Substitutions in a minibinder against a Crassostrea gigas zinc-binding loop region

The starting design was a 90-residue minibinder that sat with its first two helices against the target, the zinc-binding loop region of a homing endonuclease domain-containing protein from Crassostrea gigas. All structures and binding effects described here came from computation, not experiment.

Target sequence: MEDFFEQLRLRILEKSEIQGGPGGCFVWKGATTAHGYGVLRVRWPEEGPKFERVHRAILMAQMRLTRSQFPGGNLEVSHLCHKKLCVNAAHLVLETHEVNQERNHCKAQGFCCRAHHPHCILPCN

Starting design: NEAERMTANLLVTAFEAALSLVLKGKAERAFKFVEAIARIFGRKMTPEERRVVEEAKRIEALRKGGRLSPELREQAAERLRRVIELIRRR

On helix 1 of the binder, L10, T13 and A14 gathered around target F26, while E16, S20, L21 and K24 lay along the target helix bearing R9, L10 and E14. From helix 2, binder R29 hydrogen-bonded to the backbone of target E14, and binder F33, I40 and F41 covered target I18. Each candidate was compared with its parent, the best design at that point.

The first candidate, F41H, replaced a helix 2 phenylalanine that rested against target I18. According to the model, it likely diminished binding, and the starting design remained the parent. The variant could not be placed on the target with confidence. In this parent, a more polar ring may have weakened the nonpolar cover over I18, although no contacts were available to confirm this.

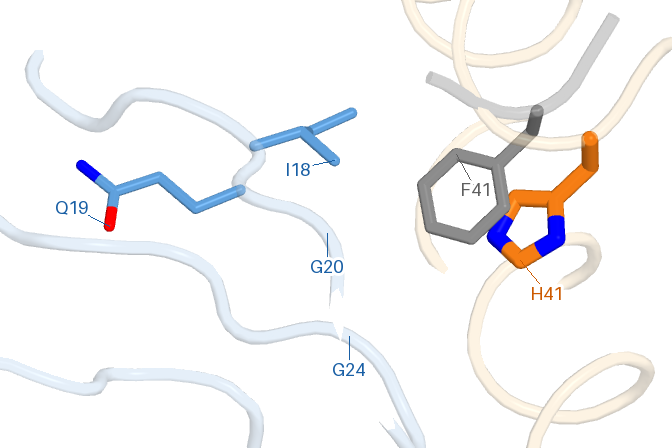
F41H is shown with target I18, Q19, G20 and G24, with the old side chain in gray, the new one in orange and target residues in blue. These views use one predicted model apiece and draw its polar contacts as dashes; the text follows the consensus of the predictions, so the two can differ.

A17Y changed a helix 1 alanine that only grazed target L10, L13 and E14. It was flagged as probably binding far more loosely than the parent and was dropped. No reliable bound arrangement emerged. A tyrosine ring was plausibly too large for the space between the binder and target helices.

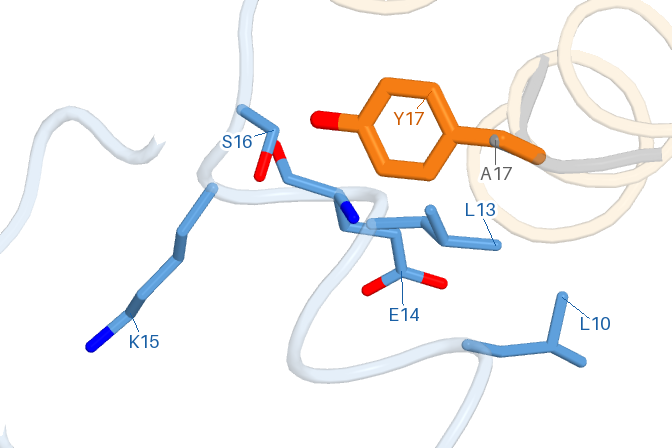
A17Y is laid onto the parent's pose beside target L10, L13, E14, K15 and S16.

A36G removed a helix 2 methyl group that lay just within reach of target I18. Predicted binding to the target was lower, so alanine stayed. The model left the complex unresolved. Glycine generally destabilizes helices, and it may have loosened the segment that presented binder F33 and I40 to the target.

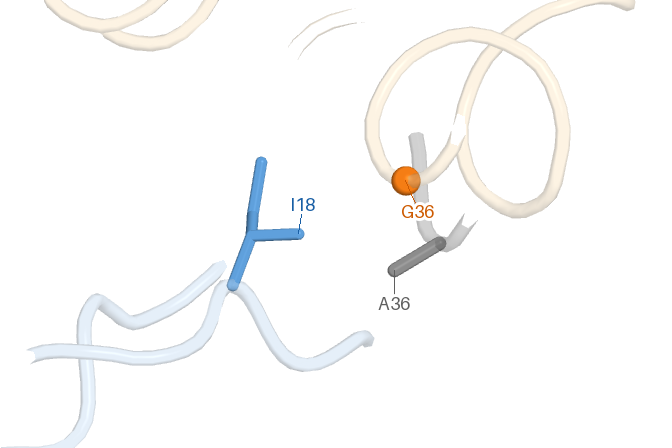
A36G is shown with target I18.

L10K altered the helix 1 leucine that contacted target I18, G24 and F26. This variant was predicted to bind the target far worse and was not kept. Its position on the target was uncertain. The likely cost was that of putting a charged amine into a largely nonpolar patch, where it would shed water with little in return.

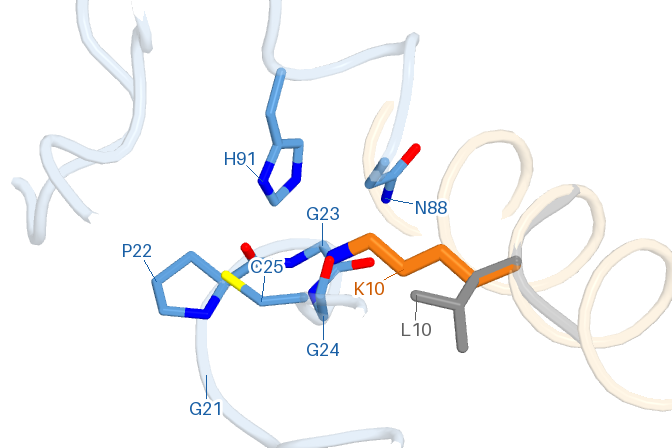
L10K is overlaid on the parent's pose near target G21, P22, G23, G24, C25, N88 and H91.

A17F put phenylalanine in place of the binder alanine that lightly touched target L10, L13 and E14. The model indicated that it likely diminished binding greatly, and the parent was unchanged. There was no dependable structure to inspect. Because phenylalanine fared like tyrosine, the bulk of the ring was a more probable cause than the hydroxyl group.

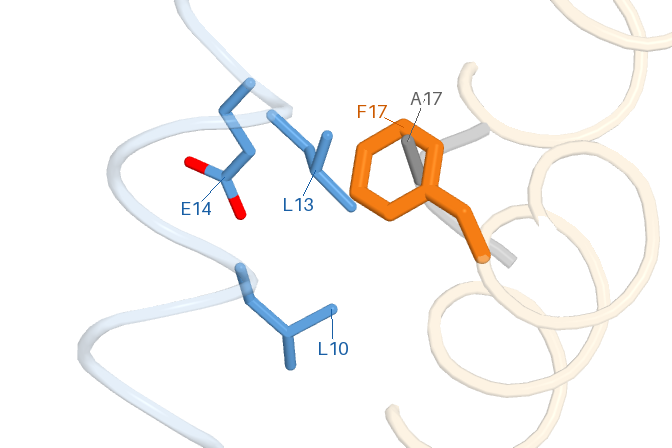
A17F is shown with target L10, L13 and E14.

A14M lengthened a helix 1 alanine that sat against F26, on a target strand. It registered as probably binding much more loosely than the parent and was set aside. The model did not settle on a binding mode. A methyl group already reached the target ring, which suggested that little room remained for methionine.

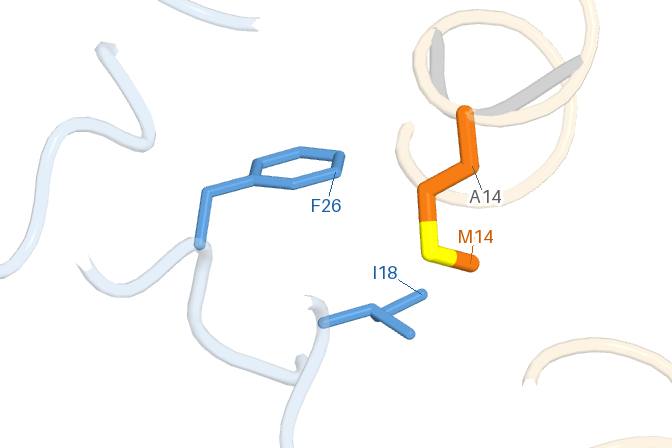
A14M is placed on the parent's pose next to target I18 and F26.

K24R exchanged the helix 1 lysine that formed a salt bridge with target E14. Computed binding was far lower, and lysine was retained. No trustworthy contacts were obtained to explain so large an effect. Arginine preserved the positive charge, so its broader tip and different hydrogen-bonding geometry may have suited the site poorly.

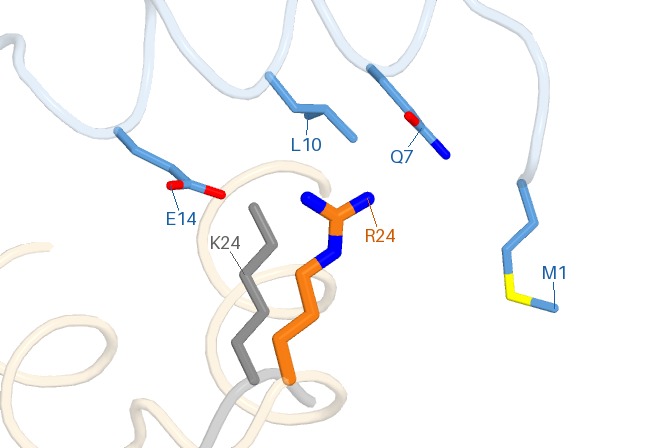
K24R is shown with target M1, Q7, L10 and E14.

T13M replaced a helix 1 threonine nestled against target L13 and F26. The variant was expected to bind much worse and was not carried forward. Its docking was unreliable. Threonine lay near the middle of the interface, where a longer side chain could have held the two surfaces apart.

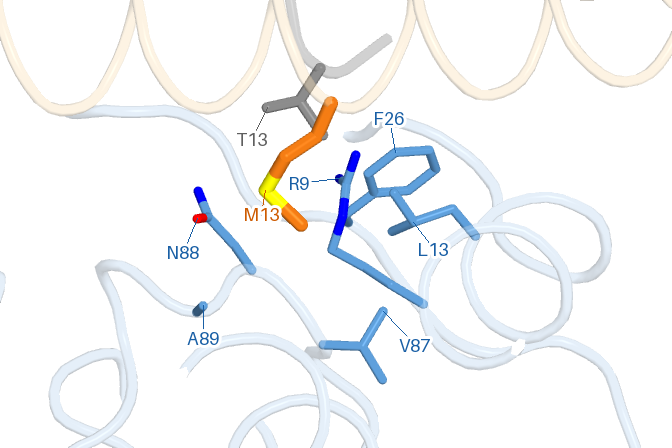
T13M is shown with target R9, L13, F26, V87, N88 and A89.

A14E introduced an acidic side chain at the binder alanine facing target F26. By the model's account, it likely reduced binding sharply, leaving the starting design as the parent. No well-defined complex resulted. As with methionine, crowding was a plausible cause, here perhaps compounded by a negative charge beside an aromatic ring.

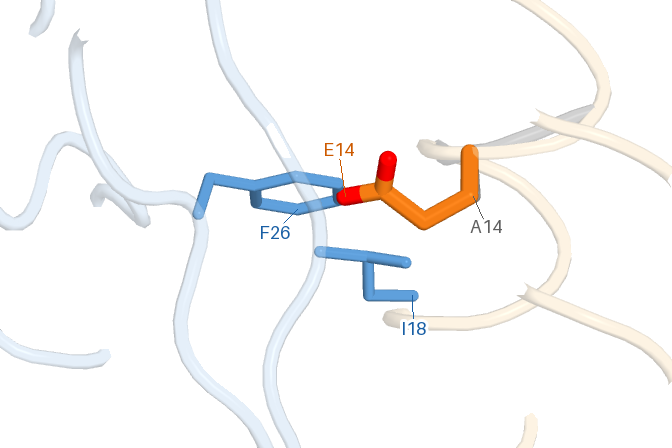
A14E is laid onto the parent's pose beside target I18 and F26.

A17V added a branch to the helix 1 alanine that skimmed target L10, L13 and E14. It was flagged as probably binding far more tightly and became the new parent. V17 packed against target L13 and E14. Elsewhere, binder M6 gained contacts with target G23 and I121, and binder F33 with target E14. Valine apparently filled a gap that was too wide for alanine and too narrow for an aromatic ring, and the closer fit may have helped seat the rest of the binder.

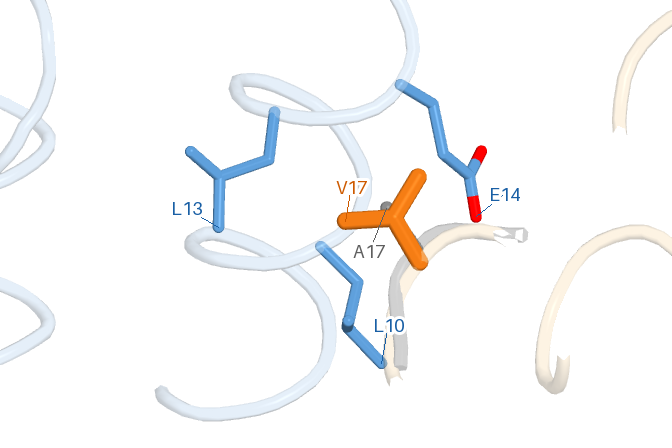
A17V is shown with target L10, L13 and E14.

V17S replaced that valine, which lay against target L13 and E14, with a small polar residue. Modelled binding to the target was much lower, so valine stayed. The variant lacked a credible bound position. Serine probably reopened the gap and put a hydroxyl where nonpolar carbon had fitted, consistent with a preference for a compact hydrophobic side chain.

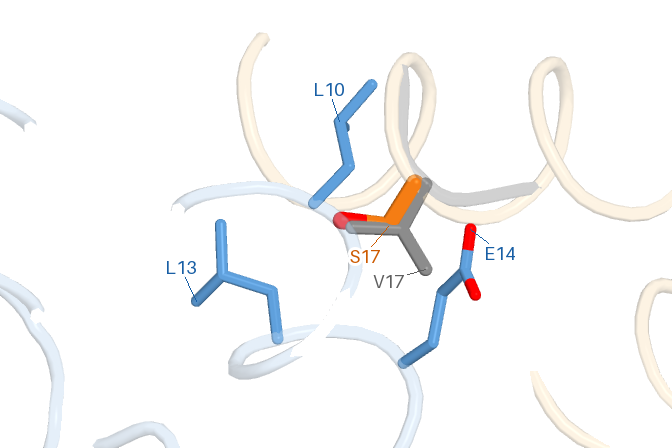
V17S is overlaid on the parent's pose with target L10, L13 and E14.

L10I moved the branch point of the binder leucine, which in this parent touched target G24 and F26. The variant was predicted to bind about as well as the parent and was not adopted. I10 kept the same partners, although binder I37 lost a contact with target I18. Taken with the lysine result, this suggested that nonpolar character mattered more here than exact shape.

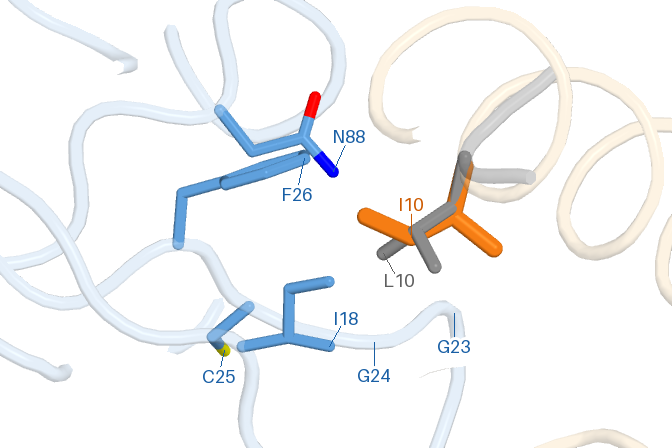
L10I is shown with target I18, G23, G24, C25, F26 and N88.

F33V shortened a helix 2 phenylalanine that spanned target E14, I18 and F26. According to the model, it likely had little effect on binding, and phenylalanine was kept. V33 made no persistent contact with the target. Binder L10 gained a contact with target I18, while binder I37 lost its own. Either the neighbouring residues compensated, or the ring contributed less than its many contacts implied.

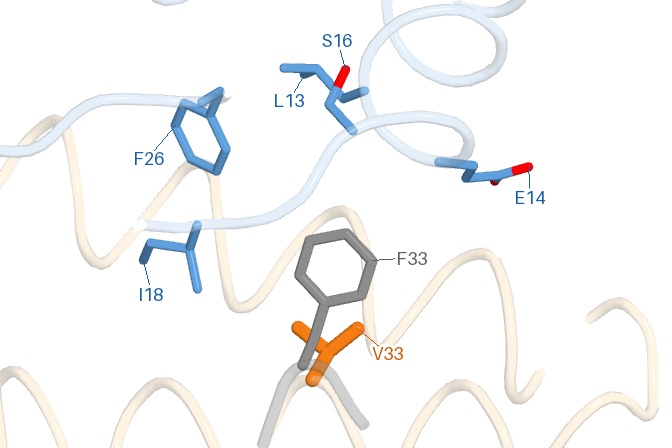
F33V is shown with target L13, E14, S16, I18 and F26.

E16D trimmed a helix 1 glutamate that formed a salt bridge with target R9 and lay near the like-charged target E6. It emerged as probably a looser binder than the parent and was discarded. D16 kept both the salt bridge and the proximity to E6, so the contacts did not explain the loss. Aspartate's shorter reach or lower helix propensity may have been responsible.

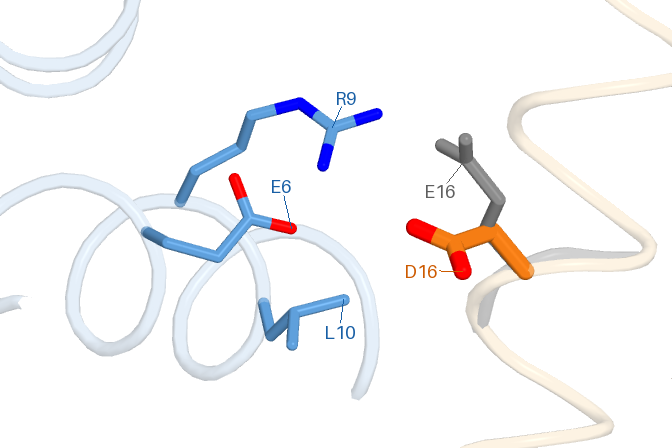
E16D is shown with target E6, R9 and L10.

F41H was next made in the A17V parent, where binder F41 still leaned on target I18. Predicted binding was higher, and A17V/F41H became the parent. H41 had no lasting contact with the target. Binder N9 gained a hydrogen bond to target N88 and binder A36 closed against target I18, while binder A14 lost its contact with target F26. The benefit therefore seemed indirect, perhaps arising from a small shift in how the binder sat. The same substitution had been unfavorable in the starting design, which suggested that V17 anchored the interface well enough for the phenylalanine contact to be given up.

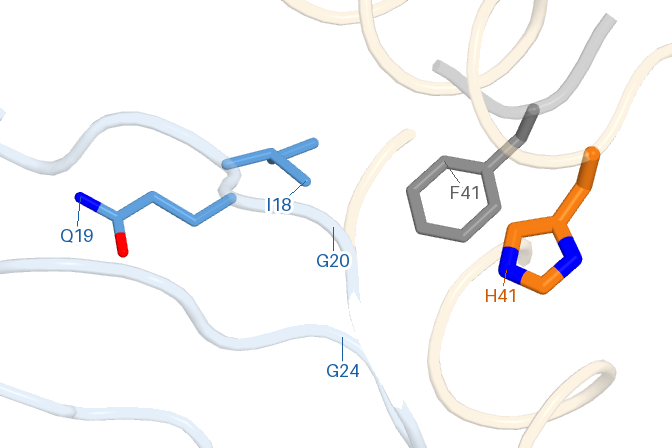
F41H in the A17V parent is shown with target I18, Q19, G20 and G24.

L21V shortened a helix 1 leucine that lay against target E14. The variant was predicted to bind far worse, and leucine was retained. V21 still touched E14, but the hydrogen bond from binder N9 to target N88 disappeared, as did the contacts of binder F33 with target E14 and binder A36 with target I18. Binder A14 returned to target F26, and binder H41 hydrogen-bonded to the backbone of target Q19. These scattered changes suggested that the shorter, beta-branched residue had shifted the binder into a less favorable position.

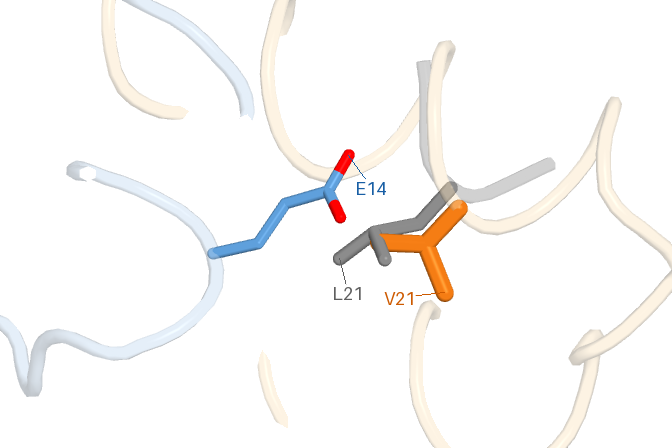
L21V is shown with target E14.

The best design overall was A17V/F41H. It was predicted to bind far better than the starting design, and its interface was modelled with confidence.

Final design: NEAERMTANLLVTAFEVALSLVLKGKAERAFKFVEAIARIHGRKMTPEERRVVEEAKRIEALRKGGRLSPELREQAAERLRRVIELIRRR

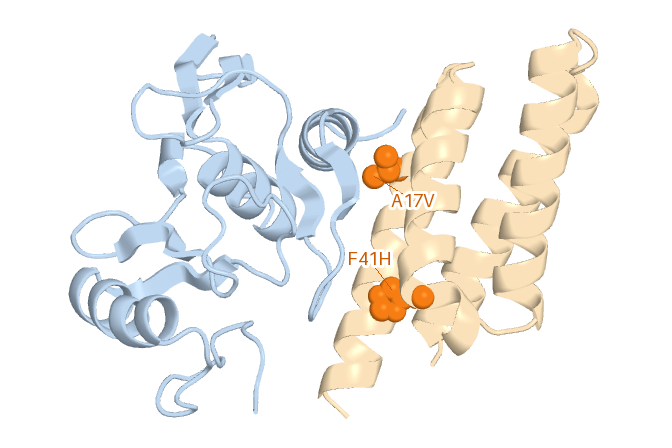
The whole final complex is shown with the target in pale blue, the binder in pale orange and the A17V/F41H side chains as orange spheres.

The predictions favored a binder whose first helix fitted closely against target L13, E14 and F26. On the binder, this meant a compact hydrophobic residue at position 17, where valine was the best tried, leucine or isoleucine at 10, small residues at 13 and 14, and leucine at 21. Glutamate at 16 and lysine at 24 were the preferred partners for target R9 and E14. Binder S20 and R29 also hydrogen-bonded to target E14, and binder M6 and N9 reached the target loops, although these positions were not varied.

On helix 2, binder F33, A36 and I40 covered target I18. Position 33 tolerated valine, and histidine at 41 was favored only with V17 present. The predictions disfavored aromatic rings or serine at 17, lysine at 10, long side chains at 13 or 14, and glycine at 36. They also disfavored the seemingly conservative E16D, L21V and K24R, indicating that along the target helix, side-chain length and shape mattered even when charge or nonpolar character was preserved.